A phenylalanine on a helix, next door to a glutamate, marks out our site on a NIPSNAP domain-containing protein from Bacteroidota. Against it we set a 90-residue minibinder. Every structure and binding outcome here is a computer prediction, not a measurement.

Target: MFIERNVFYLKFGASRAAIQLWKDYLSAAHEFDDQIQARLLTDLSGTGYVLVLELTYPTYAELEPSRCRLTQLPSWREFYQKFIPLCERSERTLYKTEVAY

Starting binder: MSERDEPLTWDGIEARAAFLFMGVLRGMSARRVFEKVERVKRRVTDPGQRRIVEEYQRRLAGAAHRRSKAQAEEAYRDFLAAFRALRAAR

A model of the two together, with the target as the first chain:
């Protein structure tokens, strides 16, 4: 089990718009392919205007972009182009799940 | 109240229409198209949006039944044109 954690640092005041764009896309994507496992998080404290997308992959092969269930879906590029202007920068980290309860 | 009960945004409806179109290109049945659009319709409150979605449902399901990619493309293209025109008129 592997986790891709994307931390997006949003422009000031952009959180509501960014959250709604991701909610719209992720809900539609999951209704289309229920094997997509995604978690969308926002800062509760600390640095403001942070949006975290965590993707869970059951196999190592699915970490490869050409095999990513979410980014291969229709409309990904059009959706992502709407999101990019709301972001200042992003960070991406990959994790291996050693245990989960 | 779950997020599934909230009215869909313009972008939320459009995204679902795009996924349904690609589903038909991948062999989604007419019955499944009809069922999925019925779920979308429950979350559409604007009468203009609803009319456009209902027309799309009929045409896309018909295209799926006939297994016609060309008819599915026409249905989706006409949906986008009508939907975006309505959005711009707001």
């Amino acid at each position: 089990m592997f986790i891709e954690r994307n931390v997006f640092y949003l422009k000031f005041g952009a959180s509501r718009a960014a959250i709604q764009l991701w909610k719209d896309y992720l809900s539609a994507a999951h209704e289309f392919d229920d094997q997509i496992q995604a978690r969308l998080l926002t800062d509760l404290s600390g640095t403001g205007y942070v949006l975290v997308l965590e993707l869970t992959y059951p196999t190592y092969a699915e970490l490869e972009p050409s095999r990513c269930r979410l980014t291969q879906l229709p409309s990904w590029r059009e959706f992502y182009q709407k999101f990019i202007p709301l972001c200042e920068r992003s960070e991406r980290t990959l994790y291996k799940t050693e245990v989960a309860y | 109240m779950s997020e599934r009960d909230e009215p869909l945004t313009w972008d939320g409806i459009e995204a679902r229409a795009a996924f349904l179109f690609m589903g038909v290109l991948r062999g989604m049945s007419a019955r499944r198209v009809f069922e999925k659009v019925e779920r979308v319709k429950r979350r559409v409150t604007d009468p203009g949006q609803r009319r456009i979605v209902e027309e799309y449902q009929r045409r896309l399901a018909g295209a799926a039944h006939r297994r016609s990619k060309a008819q599915a493309e026409e249905a989706y293209r006409d949906f986008l044109a009508a939907f975006r025109a309505l959005r711009a008129a707001r």

That phenylalanine is target Phe32. At the start, Phe19 on the binder's first helix lies against it and against target Tyr25, Ala28, Ala29 and Leu73. Binder Arg16 and Arg43 form salt bridges with target Glu31, while binder Thr9 hydrogen-bonds to target Asp24. All substitutions are made in the binder, each time on the running best.

Q: Does asparagine in place of Ala18 enhance predicted binding?

A: No, it reduces it. Ala18, on the first helix, only grazes target Ser75, and the variant has no reliable placement. A larger polar group may fit poorly there. We keep the starting binder.

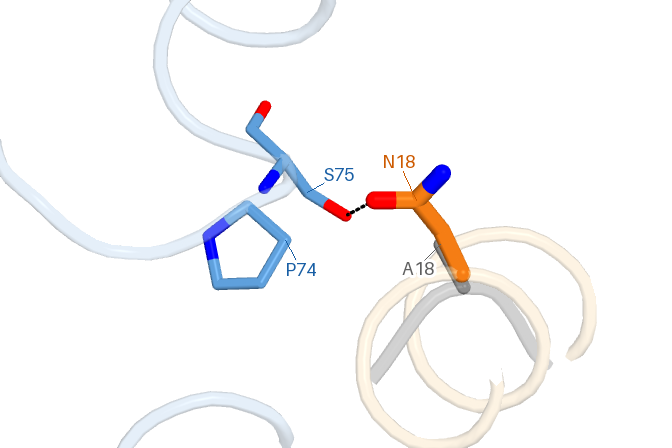
Asparagine in place of Ala18 near target Pro74 and Ser75, with the old side chain gray, the new orange and target residues blue. Only one of the repeated predictions is pictured each time, with dashes for its possible hydrogen bonds; a bond that most other predictions lack is treated as absent in the text.

Q: Do isoleucine in place of Arg26 and tryptophan in place of Leu80 cost us anything?

A: No, predicted binding gains. Position 26 brushes target Phe32 either way. On the fourth helix, Trp80 reaches target Glu78, where leucine made no lasting contact. Binder Met22 trades target Pro74 for Phe32, and binder Arg84 loses its bridge to Glu78. The broad tryptophan ring may help, but neither substitution is tested alone. Both carry forward.

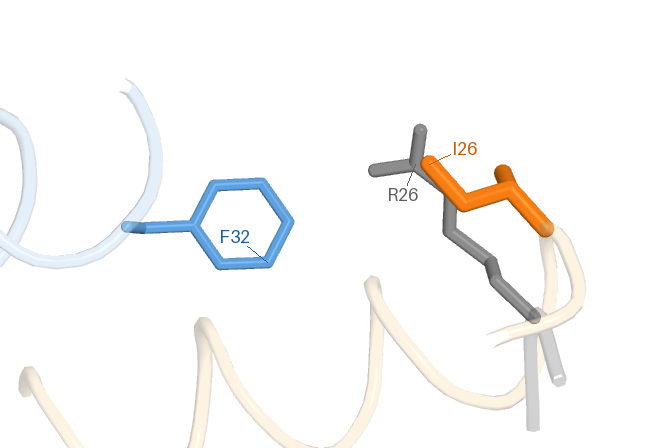
Isoleucine in place of Arg26, beside target Phe32.

Q: What is the effect of tyrosine in place of Asp11, methionine in place of Glu14, isoleucine in place of Ala15 and asparagine in place of Arg16?

A: Negative, strongly so in the prediction. On the first helix, Asp11 and Glu14 pair with target Lys82, Arg16 pairs with target Glu31, and Ala15 meets target Tyr25. Erasing those charges may explain why no convincing complex forms.

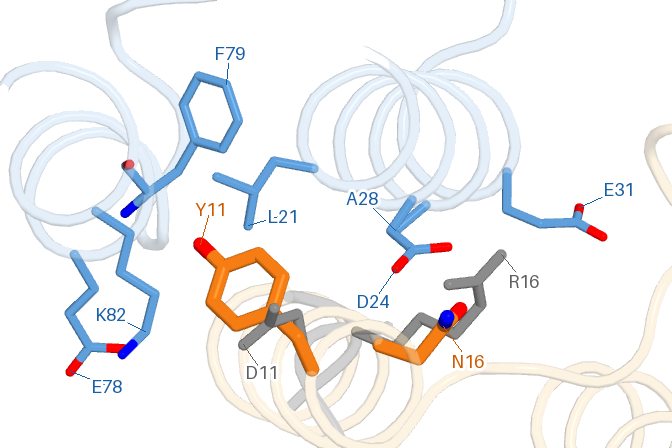
Tyrosine in place of Asp11 and asparagine in place of Arg16, with target Asp24, Glu31 and Lys82.

Q: Should we prioritize glutamate in place of Asp11, aspartate in place of Gly12, isoleucine in place of Glu14 and phenylalanine in place of Met28?

A: No, expected binding falls sharply, and placement becomes uncertain. Gly12 sits by target Asp24, where another acid could be repelled, and isoleucine cannot keep Glu14's bridge to target Lys82. The loop residue Met28, which rests on target Phe32, could matter too.

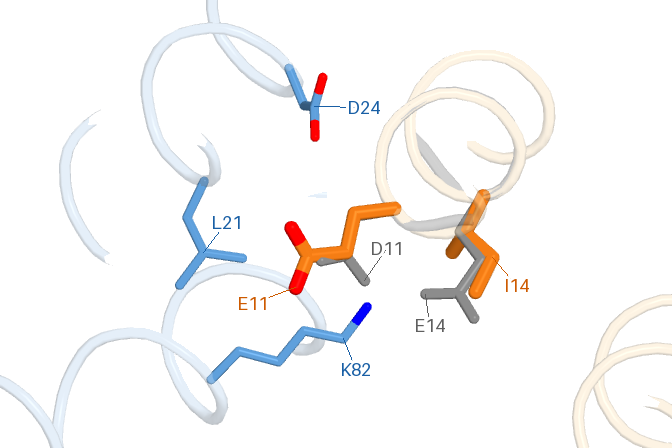
Glutamate in place of Asp11 and isoleucine in place of Glu14, overlaid on the earlier pose by target Leu21, Asp24 and Lys82.

Q: Do serine in place of Ala15 and glutamine in place of Gly23 tend to improve or spoil binding?

A: They are predicted to spoil it badly, leaving no dependable pose. Serine brings a hydroxyl to a nonpolar contact with target Tyr25, and glutamine adds bulk where glycine skims target Phe32. Either could be responsible.

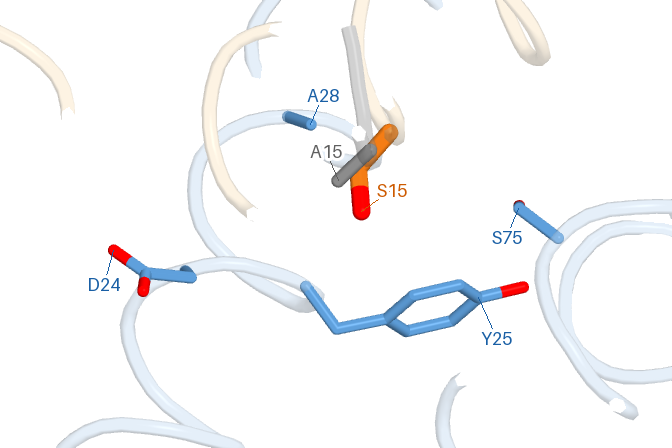
Serine in place of Ala15, among target Asp24, Tyr25, Ala28 and Ser75.

Q: Up, down or flat: binding with glutamate in place of Asp11, isoleucine in place of Ala15, glutamine in place of Ile26 and phenylalanine in place of Arg66?

A: Far down, as computed, with no settled placement. Arg66, on the third helix, has no stable target partner, so suspicion falls more on lengthening the acid that meets target Lys82, or setting a branched side chain against target Tyr25.

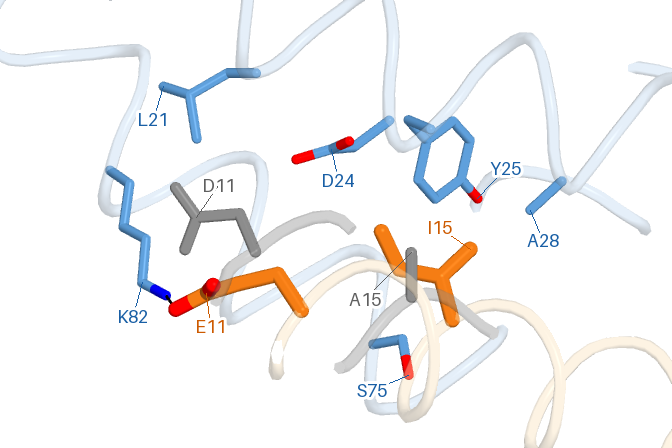
Glutamate in place of Asp11 and isoleucine in place of Ala15, with target Asp24, Tyr25 and Lys82.

Q: Do phenylalanine in place of Asp11 and methionine in place of Phe21 enhance binding?

A: No, they reduce predicted binding. The new ring touches target Leu21, Asp24, Tyr25, Glu78, Phe79 and Lys82, while binder position 21 stays off the interface. However, Lys82 loses its bridges to binder Asp11 and Glu14. The wider packing perhaps fails to repay that loss.

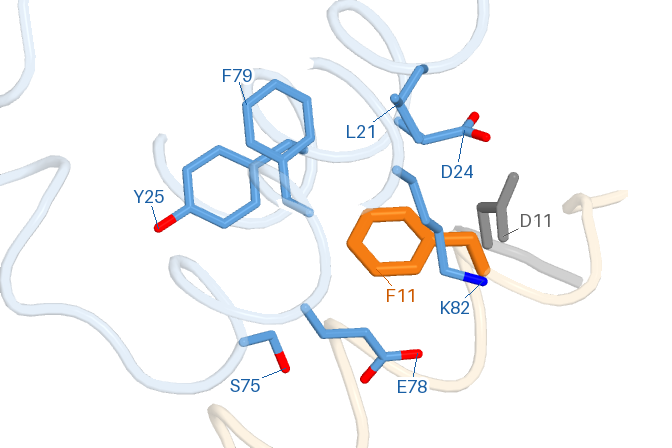
Phenylalanine in place of Asp11, with target Leu21, Tyr25, Phe79 and Lys82.

Q: Do aspartate in place of Glu14 and glutamate in place of Arg16 cost us anything?

A: Yes, much predicted binding is lost, along with any trustworthy pose. Arg16 hydrogen-bonds to target Ser27, lies on Ala28 and pairs with Glu31. Reversing its charge probably brings repulsion, while the shorter Asp14 may miss target Lys82.

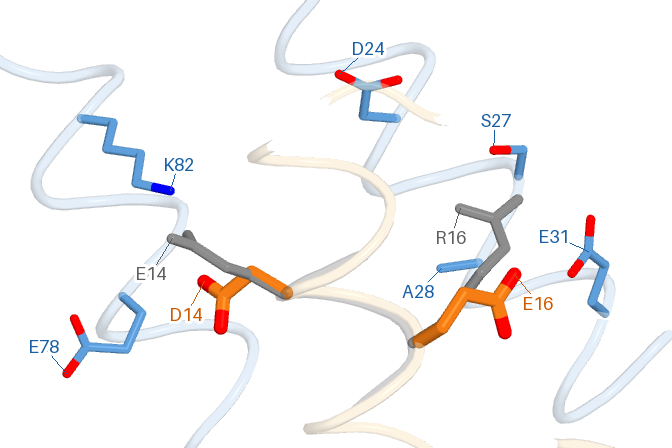
Glutamate in place of Arg16 and aspartate in place of Glu14, overlaid on the earlier pose by target Ser27, Glu31 and Lys82.

Q: What comes of leucine in place of Gly12, lysine in place of both Arg16 and Ala18, and isoleucine in place of Phe19?

A: Negative: modelled binding drops steeply. Isoleucine probably cannot cover target Tyr25, Ala28, Ala29 and Phe32 as the flat ring does. With no credible complex to inspect, the other substitutions remain suspects.

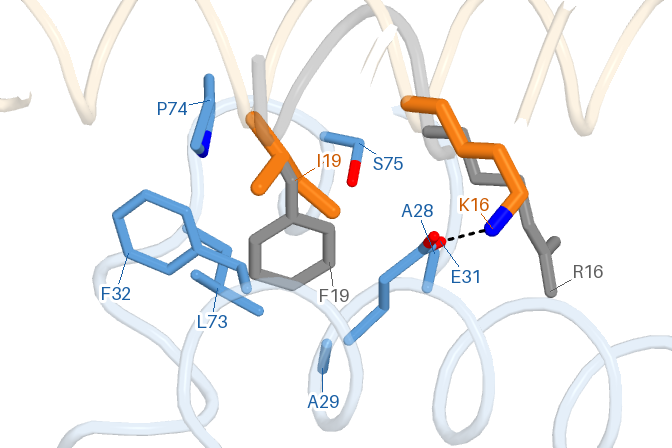
Isoleucine in place of Phe19 and lysine in place of Arg16, with target Ala28, Glu31 and Phe32.

Q: Should we prioritize phenylalanine in place of Ala18, leucine in place of Phe19, tyrosine in place of Phe21 and histidine in place of Lys36?

A: No, predicted binding plunges, and the pose is unresolved. Possible causes include crowding at target Ser75, losing the Phe19 ring, and disturbing the hydrogen bond from Lys36, on the second helix, to the backbone of target Glu31.

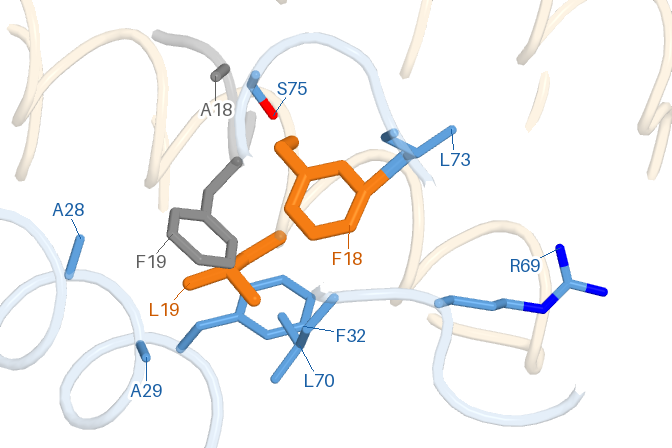
Leucine in place of Phe19 and phenylalanine in place of Ala18, with target Phe32, Leu73 and Ser75.

Q: Does phenylalanine in place of Ala15 tend to improve or spoil binding?

A: It improves predicted binding greatly. Alanine meets only target Tyr25, whereas the ring also reaches target Leu21, Asp24, Ser75 and Phe79. Binder Phe19 and Met22 gain contact with target Pro74, though some nearby packing is lost. This lone substitution earns the credit, apparently by filling a largely hydrophobic hollow, and joins the running best.

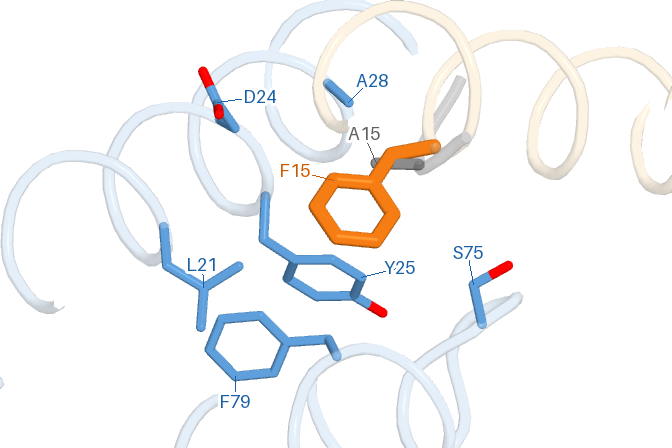
Phenylalanine in place of Ala15, among target Leu21, Tyr25, Ser75 and Phe79.

Q: Up, down or flat: binding with leucine in place of Thr9 and methionine in place of Phe19?

A: Far down in the prediction, with no firm placement. Leucine lacks the hydroxyl that the loop residue Thr9 offers target Asp24, and flexible methionine may be a poor stand-in for the ring between target Tyr25 and Phe32.

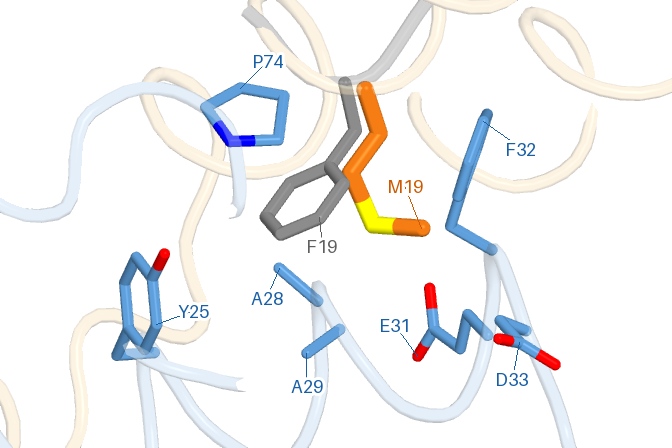
Methionine in place of Phe19, overlaid on the earlier pose by target Tyr25, Phe32 and Pro74.

Q: Do glutamine in place of Gly12 and aspartate in place of Ala18 enhance binding?

A: No, they reduce modelled binding. Both turn glancing contacts into hydrogen bonds, Gln12 with target Asp24 and Asp18 with target Ser75. But the binder shifts, and its Thr9 lets go of target Gln20 and Asp24. The new bonds seem not to repay the displacement.

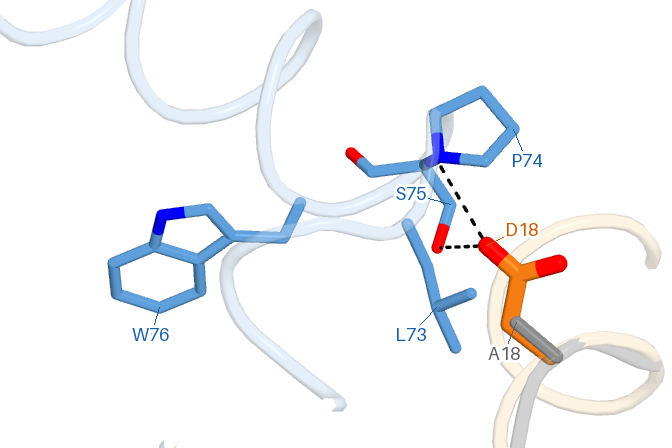
Aspartate in place of Ala18 by target Leu73, Ser75 and Trp76, with the old binder overlaid on the new pose.

Q: Is there a cost to methionine in place of Phe15, histidine in place of Arg16, and valine in place of both Ala18 and Phe19?

A: Yes, a large loss of predicted binding. Both rings around target Tyr25 disappear, and mostly neutral histidine is a weak partner for target Glu31. Together these may explain the lack of a reliable complex.

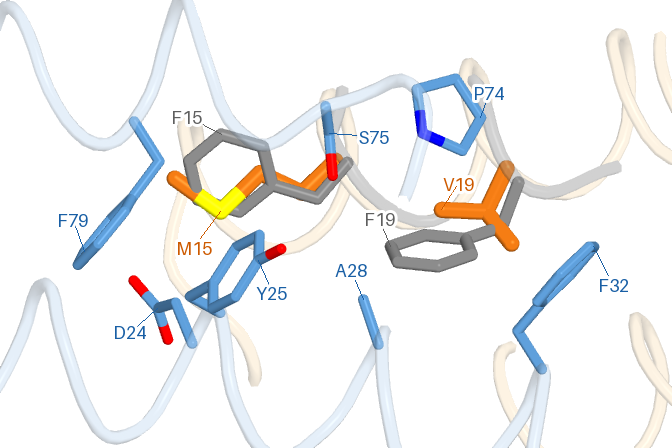
Methionine in place of Phe15 and valine in place of Phe19, with target Tyr25, Phe32 and Phe79.

Q: What is the effect of tryptophan in place of Phe15 and aspartate in place of Phe19?

A: Negative, by a wide predicted margin, with no clear pose. Burying a charge against target Phe32 and Leu73 is probably costly, so we cannot tell whether tryptophan alone would fit beside target Leu21 and Phe79.

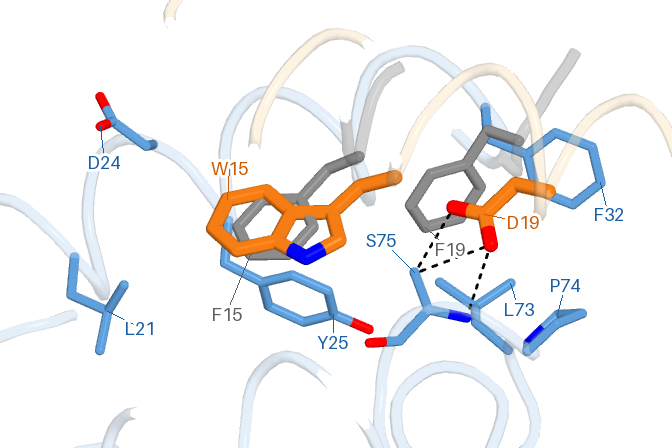
Tryptophan in place of Phe15 and aspartate in place of Phe19, with target Leu21, Tyr25 and Phe32.

Q: Should we prioritize phenylalanine in place of Met22, lysine in place of Arg32, glutamine in place of Ala61 and arginine in place of Trp80?

A: Yes, expected binding rises. On the first helix, Phe22 keeps methionine's contact with target Pro74 and adds target Phe32. Trp80 by now only grazes target Glu78, whereas Arg80 forms a salt bridge with it, joined by binder Arg84. Binder Glu14 loses its bridge to target Lys82, and Lys32 and Gln61 make no lasting target contact. Aromatic packing and charge pairing are plausible contributors, though neither is isolated. All four substitutions carry forward.

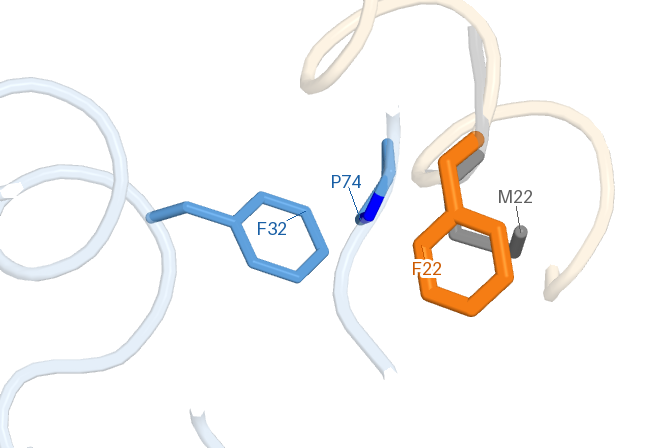
Phenylalanine in place of Met22, with target Phe32 and Pro74.

Q: Do arginine in place of Phe15 and serine in place of Thr45 tend to improve or spoil binding?

A: They spoil predicted binding severely. Arg15 touches target Tyr25 and Ala28 but gives up Leu21, Asp24, Ser75 and Phe79, and binder Thr9 loses its hold. Loop position 45 stays off the interface, so the likelier cause is a charge in a hydrophobic hollow.

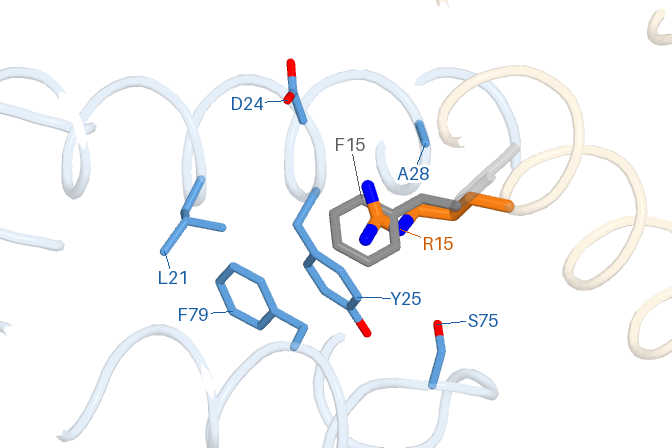
Arginine in place of Phe15, with target Leu21, Tyr25, Ala28 and Phe79.

Q: Up, down or flat: binding with glutamate in place of Asp11 and isoleucine in place of Arg16?

A: Steeply down, as modelled. Glu11 loses the bridge to target Lys82 yet stays near the like-charged target Asp24. Ile16 keeps target Ala28 but cannot bond to Ser27 or Glu31. Binder Arg39 takes over from Arg43 at Glu31, and binder Arg80 releases target Glu78. The net loss of polar pairing probably explains the drop.

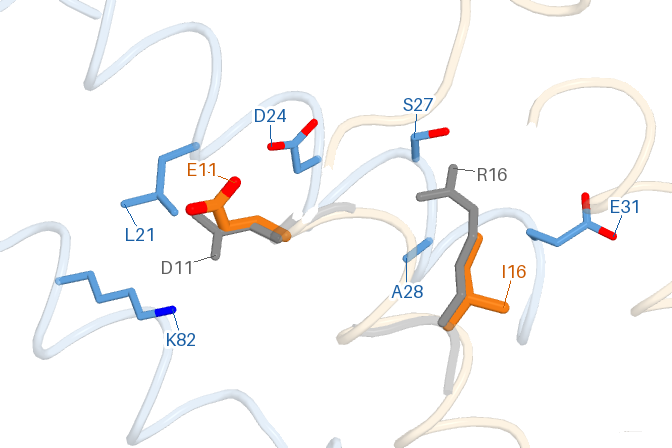
Isoleucine in place of Arg16 and glutamate in place of Asp11, with target Asp24, Ser27, Glu31 and Lys82.

Q: Do glutamate in place of Phe15, threonine in place of Phe19, tyrosine in place of Met28 and methionine in place of Arg84 enhance binding?

A: No, they greatly reduce predicted binding, and no convincing pose emerges. Polar side chains likely suit the surface around target Tyr25 and Phe32 poorly, and methionine cannot form a salt bridge with target Glu78.

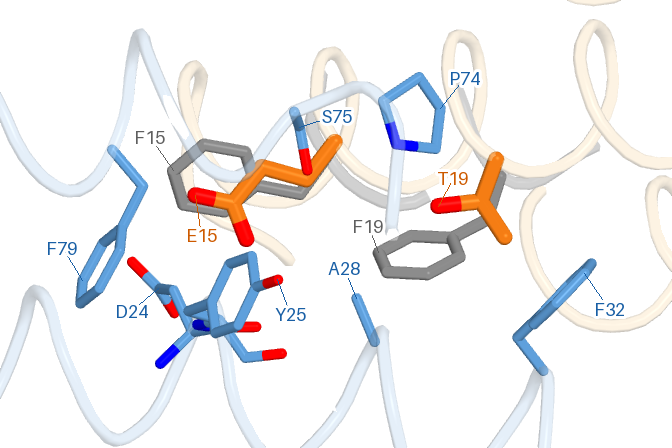
Glutamate in place of Phe15 and threonine in place of Phe19, with target Tyr25, Phe32 and Phe79.

The best design overall differs from the start by carrying Phe15, Phe22, Ile26, Lys32, Gln61 and Arg80. Its interface is confidently modelled, and its predicted binding is far better.

Final binder: MSERDEPLTWDGIEFRAAFLFFGVLIGMSARKVFEKVERVKRRVTDPGQRRIVEEYQRRLQGAAHRRSKAQAEEAYRDFRAAFRALRAAR

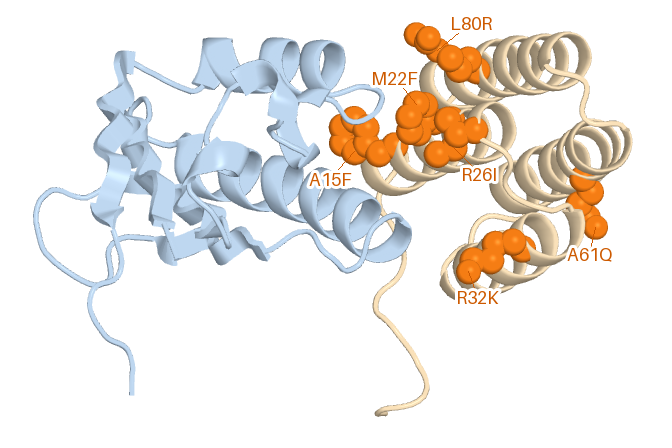
The final complex, with the target pale blue, the binder pale orange and side chains that differ from the start as orange spheres.

So what does this target want? The predictions favor an aromatic stripe along the binder's first helix: Phe15 against target Leu21, Tyr25 and Phe79, Phe19 between target Tyr25 and Phe32, and Phe22 on target Phe32 and Pro74. The evidence is cleanest for Phe15, since the other two change only alongside further substitutions.

Around that stripe they favor matched polar partners: binder Thr9 for target Asp24, binder Asp11 for target Lys82, binder Arg16 and Arg43 for target Glu31, and binder Arg80 and Arg84 for target Glu78. They disfavor designs that put charged or aliphatic side chains in place of Phe15 or Phe19, replace Asp11 or Arg16, or enlarge Gly12 or Ala18, even when the larger residues make new hydrogen bonds.